# Design review: a helical minibinder against an SbtR-like C-terminal domain

Target, the C-terminal domain of an SbtR-like transcriptional regulator from Actinomycetes: MKDRGVRDVADAGDLRGLDDVAVGAAGARATAQQGDAWTALVDYLEETMRLQATNRGLRALMCPAGSDYSSVQACRAVVDPCLEQVVELAHRQGTLRPDITARDITYLQVALVGIMDATADAPDAYRRHLALFLDGARLHPAATPAS

Starting binder, a 76-residue minibinder: SAAGKTEDELGVDLRELYIEALYSAKKGDKKKTKKLAKEFIKELAGDDKDFAKKVEKKIDKGDLKEIVKIMKEELN

Predicted complex (target, then binder):
């Protein structure tokens, strides 16, 4: 049975991109559960932003206006719980500022896509803002010896 | 199961199983990949037990690439 929402997607490359994002999120959850949620979060963000930067069709699908497609809804149904768990584990592990939520991570991705769309002649421009956010969001391992 | 689910809810459930199977296949975990693929087929087949058993036999014989291919073809 074919999903009508899948037929609204531009081509097979766009669908593969959705699968790649969702697999990345499942992998990030697994890494976070093994005790390195910060690396999991960084690797997930770097990969999902790279995929969207290099695939305009995927980028368009991932925008908030694209949430009507069943394939995008299915992707988010996997990604959102994974991201929530990664963020929760990063809080527990003490590597992420406690005031940063999974929603803030989602908003970051929307903002970085906005940079991508505005800077087509500088395809890596978003990376500076991603790096600045991550630097600001990271809690370093206890600065005092007793911690 | 598919009981009482809308077509949209079933499509989401099937894609979730597919993604978990893709992840387990990427890790080389053939046993978990087969388990997830069989769950996927049972959800897809609903009451069509003959279809489910036929495809489950293909899953049992398949390597990781074939199992993933079977699932992806059914999502189309």
């Amino acid at each position: 049975m074919k999903d009508r929402g899948v037929r609204d997607v531009a081509d097979a490359g766009d669908l593969r991109g959705l699968d790649d994002v969702a697999v990345g999120a499942a992998g990030a959850r697994a890494t976070a559960q093994q005790g390195d949620a910060w690396t999991a979060l960084v690797d997930y963000l770097e990969e999902t932003m790279r995929l969207q930067a290099t695939n305009r069709g995927l980028r368009a699908l991932m925008c908030p206006a694209g949430s009507d497609y069943s394939s995008v809804q299915a992707c988010r149904a996997v990604v959102d719980p994974c991201l929530e768990q990664v963020v929760e584990l990063a809080h527990r592990q003490g590597t992420l500022r406690p005031d940063i939520t999974a929603r803030d991570i989602t908003y970051l991705q929307v903002a970085l896509v906005g940079i991508m769309d505005a800077t087509a002649d500088a395809p890596d421009a978003y990376r500076r803002h991603l790096a600045l956010f991550l630097d600001g969001a990271r809690l370093h391992p206890a600065a005092t010896p007793a911690s | 199961s598919a009981a009482g689910k809308t077509e949209d809810e079933l499509g989401v459930d099937l894609r979730e199983l597919y993604i978990e199977a893709l992840y387990s296949a990427k890790k080389g975990d053939k046993k978990k990949t087969k388990k997830l693929a069989k769950e996927f087929i049972k959800e897809l087949a609903g009451d069509d037990k003959d279809f489910a058993k036929k495809v489950e036999k293909k899953i049992d014989k398949g390597d990781l690439k074939e199992i993933v291919k079977i699932m992806k073809e059914e999502l189309n």

The site lies on two helical stretches of the target, L15 to A30 and S70 to V78, with R4 and V6 in loops at its edge. Much of this surface is small and nonpolar: A22, V23, A26, A74, A77 and V78. Charged residues sit among and around these, notably R16, D19 and R29. A binder here therefore meets a greasy strip with charged neighbors.

Every structure and every binding effect described below is a model's prediction, not a laboratory finding. The starting design has no reliably predicted pose, so its own contacts cannot be read.

## Trial 1: E16→K

The first variant changes E16, in helix 1 of the binder, to lysine. The mutation is predicted to improve binding, and K16 is carried forward. With E16 the complex has no dependable pose, so there is no earlier contact to compare. With K16 a pose emerges in which the lysine lies against the target's V78. A likely reason is that lysine's long hydrocarbon chain can cover a valine, whereas glutamate brings a negative charge close to a nonpolar patch.

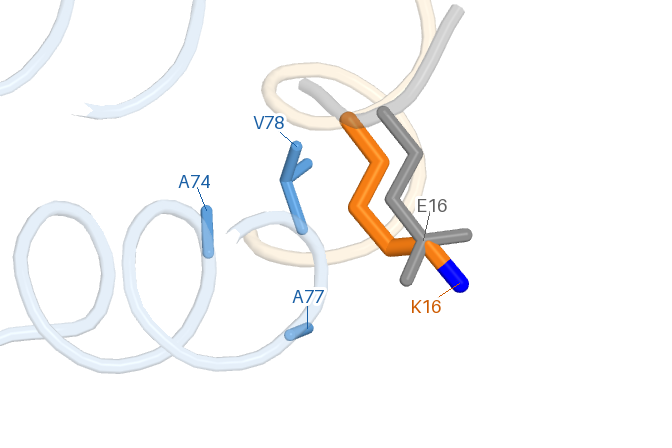
Close-up of E16→K with the target's A74, A77 and V78; the old side chain is gray, the new one orange and the target's residues blue. Dashes in these pictures mark polar contacts in a single prediction; the text goes by what most predictions agree on, which may be fewer bonds.

## Trial 2: K16→D

The same helix 1 position now goes from lysine to aspartate. This is predicted to be very harmful, and the incumbent keeps K16. The lysine's contact with the target's V78 can no longer be counted on, because the variant has no trustworthy pose. Aspartate is short as well as negatively charged, so it probably offers the nonpolar surface around V78 little in return. That agrees with the weak showing of glutamate at this position.

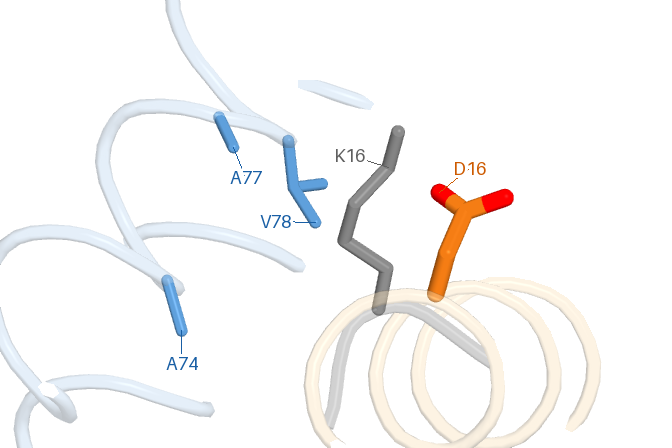
Close-up of K16→D with the target's A74, A77 and V78.

## Trial 3: E20→F/K32→Q

Two mutations arrive together: E20→F in helix 1, one turn after position 16, and K32→Q in helix 2. The pair is predicted to improve binding by a large margin, and both are carried forward. E20 makes no lasting contact with the target, while F20 settles against A26 and V78. The binder's K16 also gains contact with A74. Position 32 has no steady target contact before or after. The contacts suggest that a large aromatic ring suits this nonpolar surface better than a charged side chain, but the two mutations are not tested apart, so the gain belongs to the pair.

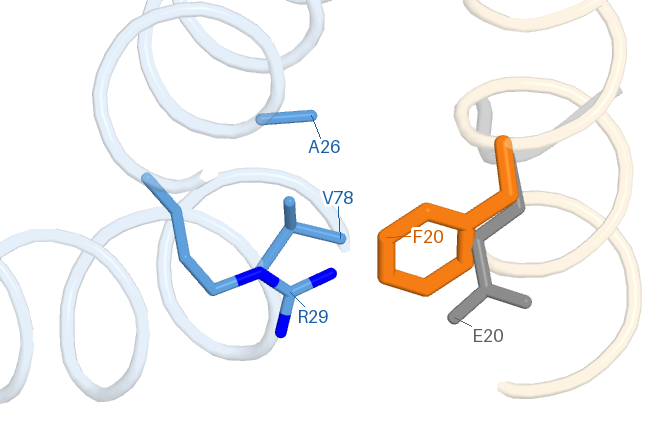
Close-up of E20→F with the target's A26, R29 and V78.

## Trial 4: L22→K

Here L22, in helix 1, becomes lysine. The mutation is predicted to be harmless, with binding about level with the incumbent, which stays as it was. L22 rests against the target's V23. K22 keeps that contact and adds a salt bridge with D20. Elsewhere, the binder's Y23 reaches A30, and K72 no longer sits close to the target's R16, which carries the same charge. These look like gains, yet they bring no predicted advantage; perhaps the new charge pair only makes up for a less greasy side chain beside V23.

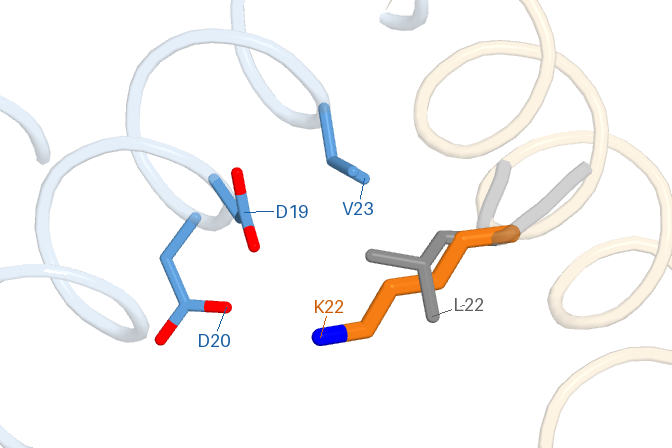
Close-up of L22→K with the target's D19, D20 and V23.

## Trial 5: L14→A

This variant trims L14, in helix 1, to alanine. It is predicted to impair binding severely, and the incumbent stands. Neither L14 nor A14 has a steady contact with the target, so the damage is indirect. One visible change is that the binder's V12 loses its contact with Q73. The like-charged approach of K72 to the target's R16 also disappears, which does not rescue the variant. The contacts explain only part of the result; the smaller side chain may leave helix 1 less well supported within the binder itself.

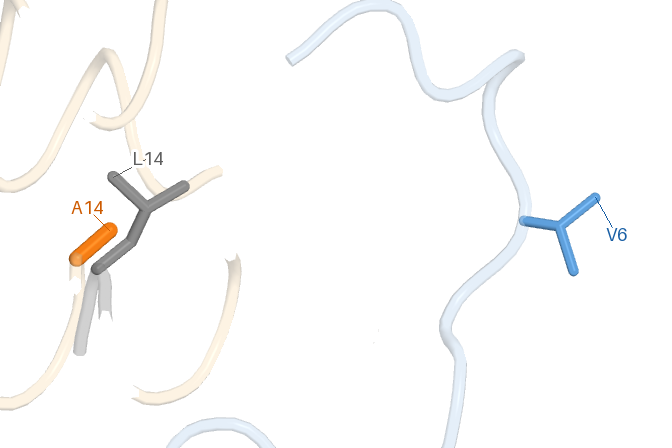
Close-up of L14→A with the target's V6.

## Trial 6: K16→V

Position 16 in helix 1 is changed again, this time from lysine to valine. The mutation is predicted to be helpful, a plain improvement, and V16 joins the incumbent. K16 touches the target's A74, A77 and V78; V16 keeps A74 and V78 but gives up A77. Fewer contacts, then, accompany a better prediction. The probable reason is that valine meets this nonpolar patch without bringing a charge to it, which also fits the poorer results with glutamate and aspartate.

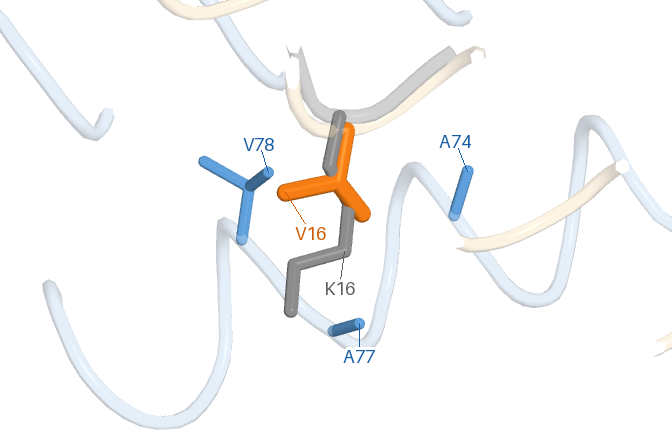
Close-up of K16→V with the target's A74, A77 and V78.

## Trial 7: L22→K

The leucine-to-lysine change at position 22 returns, now in an incumbent that carries V16 instead of K16. This time it is predicted to be very harmful, and L22 stays. In the incumbent, L22 lies against the target's V23; the variant has no pose firm enough to show what K22 does. The same mutation is harmless beside K16, so its effect appears to depend on the surrounding sequence. The contacts do not show why.

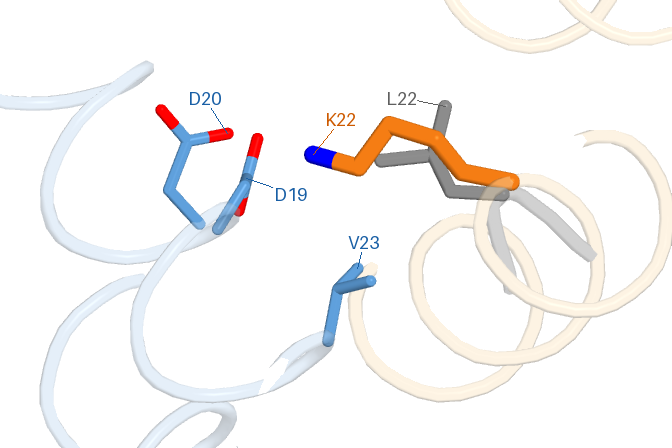
Close-up of L22→K, laid onto the earlier design's pose, with the target's D19, D20 and V23.

## Trial 8: L14→M/I19→K

Both mutations fall in helix 1: L14→M and I19→K. Together they are predicted to impair binding severely, so neither is kept. L14 has no steady target contact, but I19 is in the thick of the interface, touching the target's A22, V23, A74 and V78. The variant's pose is too uncertain to read. Putting a charged lysine among four nonpolar residues is a plausible cause, though L14→M may contribute and the pair is never separated.

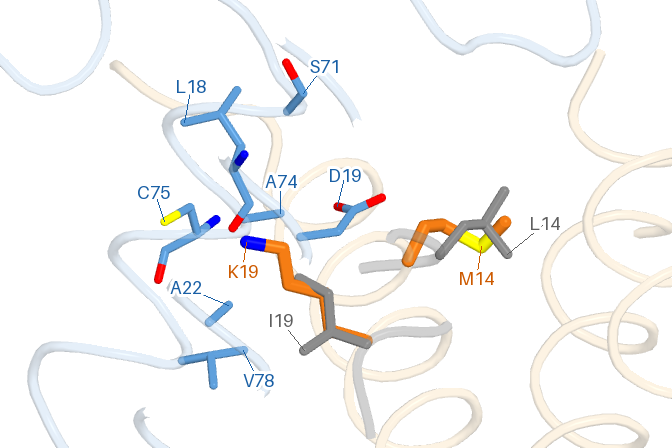
Close-up of L14→M/I19→K, laid onto the earlier design's pose, with the target's L18, D19, A22, S71, A74, C75 and V78.

## Trial 9: L44→E

Attention moves to helix 2, where L44 becomes glutamate. The mutation is predicted to be harmless, and the incumbent is retained. L44 only grazes the target's R4, at the edge of the site. E44 has no steady contact at all, even though its negative charge could in principle attract that arginine. With so little interaction to lose and none gained, a level result is unsurprising.

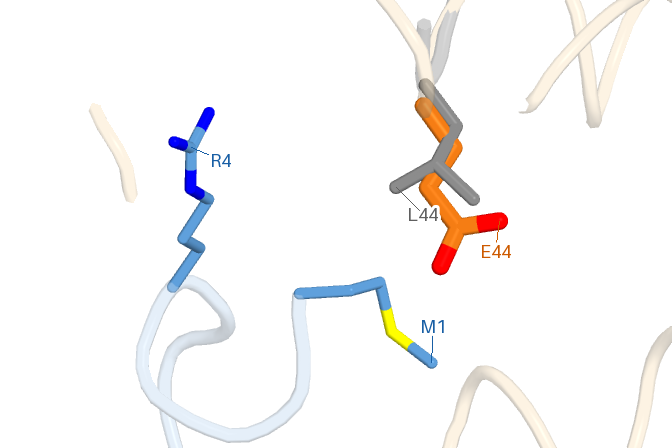
Close-up of L44→E with the target's M1 and R4.

## Trial 10: L14→I/R15→H

Two neighbors in helix 1 change at once, L14→I and R15→H. The combination is predicted to be very harmful, and the incumbent remains. R15 forms a salt bridge with the target's D19 and lies against S71 and A74. H15 keeps A74, picks up R7 and loses the salt bridge. The whole pose shifts: the binder's V12 gives up S70, Q73 and A74, while I19 gains D19, F20 gains R29 and Y23 gains A30. Histidine is shorter than arginine and less reliably charged, which may explain the lost salt bridge, but L14→I could also share the blame.

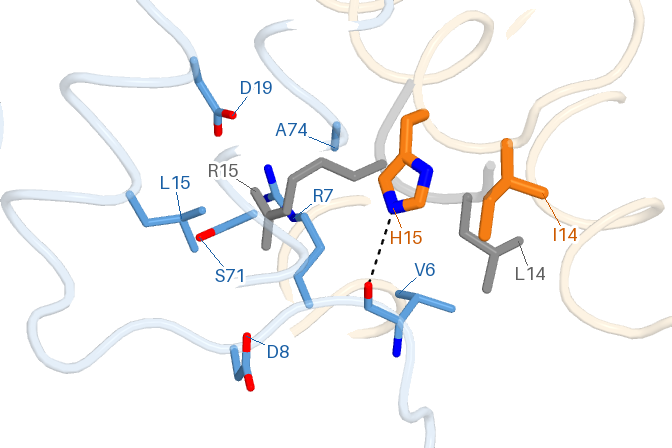
Close-up of L14→I/R15→H with the target's V6, R7, D8, L15, D19, S71 and A74.

## Trial 11: Y23→V

Near the far end of the helix 1 contact surface, Y23 is replaced by valine. The mutation is predicted to impair binding, and Y23 stays in place. The tyrosine spans the target's V23, A26 and G27. The valine still meets V23 and A26 but no longer reaches G27, and the binder's I19 loses its contact with A74. Valine is nonpolar too, so size is the likelier issue: it covers less of the target than a tyrosine ring does.

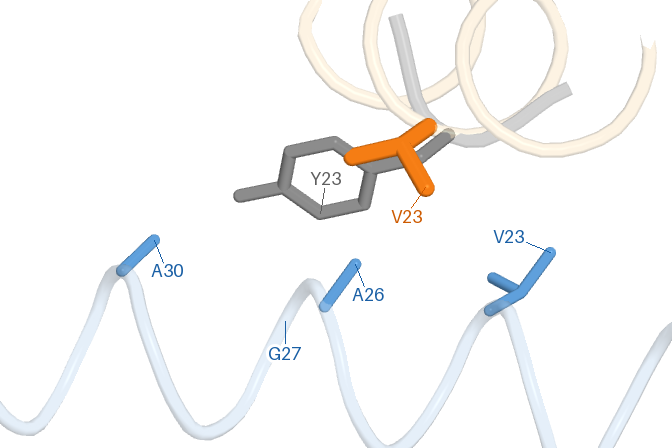
Close-up of Y23→V with the target's V23, A26, G27 and A30.

## Trial 12: L22→K/L44→E

This variant joins two mutations already seen singly, L22→K in helix 1 and L44→E in helix 2. The pair is predicted to be harmful, and the incumbent is unchanged. K22 forms a salt bridge with the target's D20 and holds on to V23, while E44 loses the slight touch that L44 has with R4. Since L44→E alone is harmless in this same incumbent, suspicion falls on K22. Its salt bridge evidently does not make up for losing the leucine.

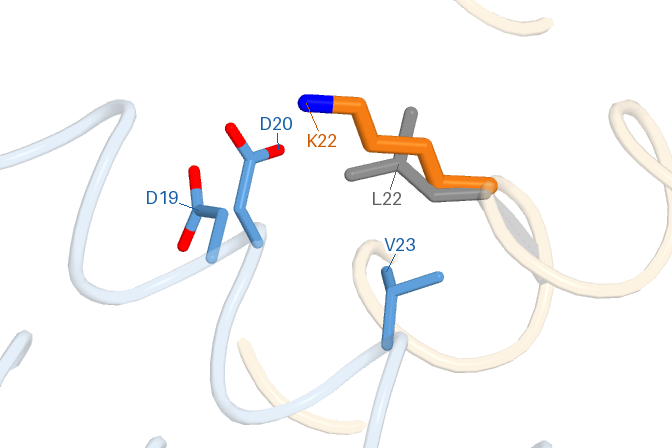
Close-up of L22→K with the target's D19, D20 and V23.

## Trial 13: G11→E

At the start of the helix 1 contact surface, G11 becomes glutamate. The mutation is predicted to be neutral, and G11 is retained. The glycine only brushes the target's S70, whereas E11 hydrogen-bonds to S70 and lies against it. Other contacts move too: the binder's L22 gains D19, but R15 loses its salt bridge with D19 and I19 loses V23. The new polar contact is probably offset by those losses.

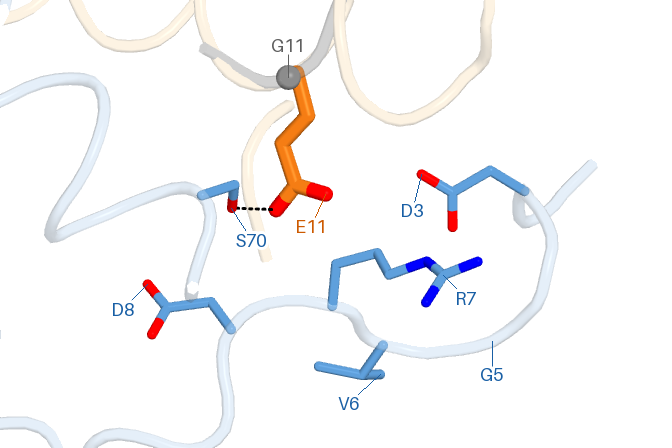
Close-up of G11→E with the target's D3, G5, V6, R7, D8 and S70.

## Trial 14: K27→F

Toward the end of helix 1, K27 is exchanged for phenylalanine. This is predicted to be very harmful, and the lysine is kept. K27 has no steady contact with the target, and the variant yields no pose that can be relied on. The contacts therefore offer no explanation. What can be said is that an added aromatic ring is no help here, unlike the phenylalanine that accompanies the gain at position 20.

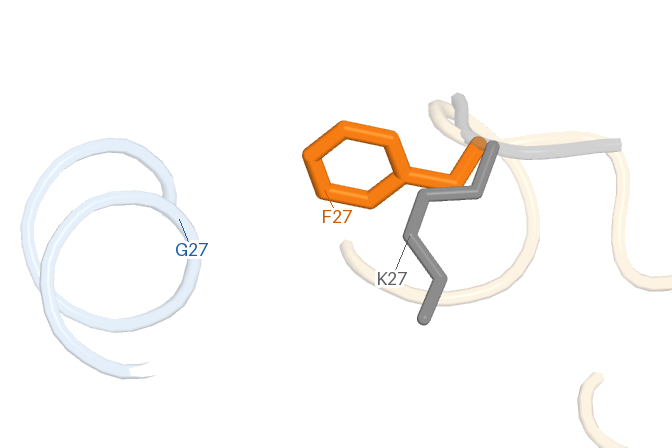
Close-up of K27→F, laid onto the earlier design's pose, with the target's G27.

## Trial 15: Y18→L

Y18, also in helix 1, is changed to leucine. The mutation is predicted to impair binding severely, and Y18 remains. The tyrosine makes only a marginal contact with the target's D19, and L18 makes none that lasts. The binder's L22 meanwhile gains contact with D19. So small an exchange does not account for so large a drop. Leucine lacks tyrosine's ring and hydroxyl group, but the contacts do not show which of these matters, or whether the effect arises inside the binder.

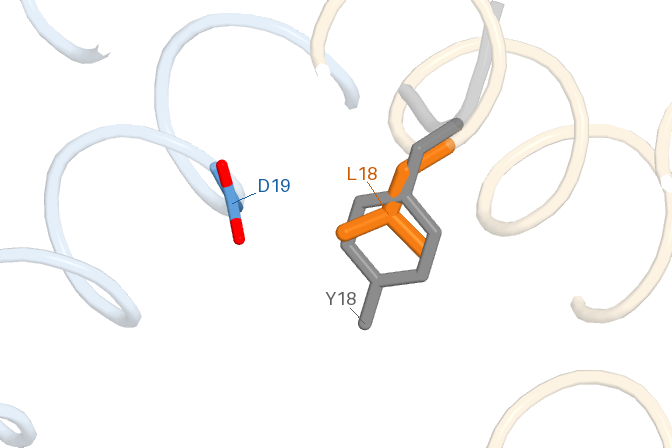
Close-up of Y18→L with the target's D19.

## Trial 16: V12→F

V12, early in helix 1, becomes phenylalanine. The mutation is predicted to be very harmful, and V12 is retained. The valine sits against the target's S70, Q73 and A74; with F12 no dependable pose remains. Both side chains are nonpolar, so size is the likelier problem: the larger ring may not fit where the valine does.

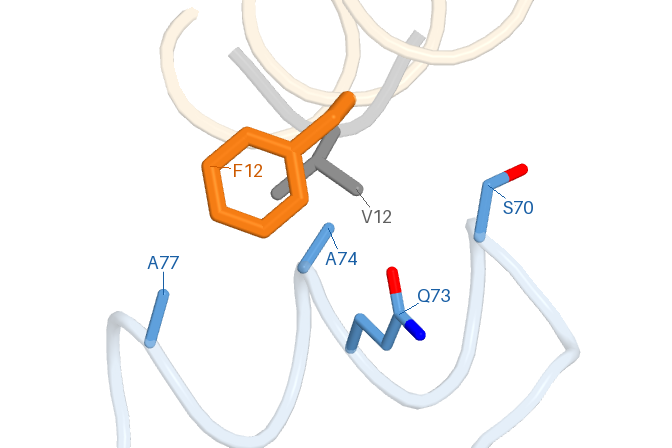
Close-up of V12→F with the target's S70, Q73, A74 and A77.

## The final design

The best design overall is the incumbent that emerges from K16→V. It differs from the start by E16→V, E20→F and K32→Q, and is predicted to bind far better than the starting design.

Final binder: SAAGKTEDELGVDLRVLYIFALYSAKKGDKKQTKKLAKEFIKELAGDDKDFAKKVEKKIDKGDLKEIVKIMKEELN

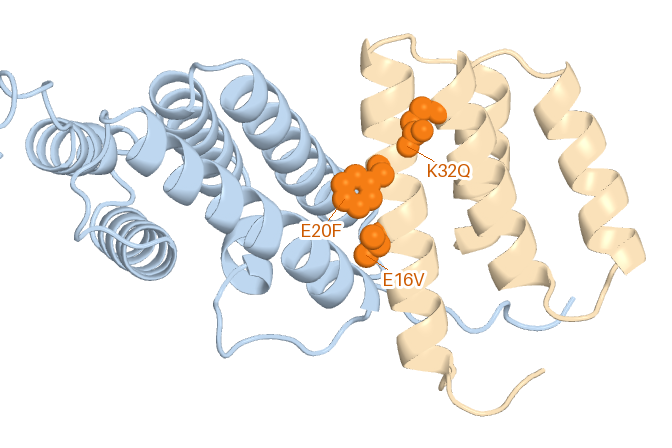
The whole final complex, with the target in pale blue, the binder in pale orange and the side chains that differ from the start as orange spheres.

## What this target wants from a binder

The predictions favor a binder whose helix 1 carries nearly the whole interface. At its center, position 16 favors a small nonpolar side chain against the target's A74 and V78: valine does better than lysine, and the acidic residues do worst. I19 touches A22, V23, A74 and V78, and a lysine there looks unwise, although it is tried only alongside L14→M. Phenylalanine at 20, against A26 and V78, is the best-supported aromatic, with the caveat that it arrives together with K32→Q.

Around that center, size matters. Position 23 favors tyrosine over the smaller valine, while position 12 favors valine over the larger phenylalanine. Position 22 favors leucine beside the target's V23; lysine is tolerated only when residue 16 is also lysine, despite its possible salt bridge with D20. R15 is worth keeping for its salt bridge with D19, though its replacement by histidine is tested only together with L14→I.

Some positions matter without much visible contact. The predictions favor leaving L14, Y18 and K27 alone, since alanine, leucine and phenylalanine respectively are each very harmful there. G11 and L44 tolerate glutamate but gain nothing from it. One blemish remains in the final design: the binder's K72 sits near the target's R16, both positively charged. No mutation at K72 is tried, so whether changing it would help is an open question.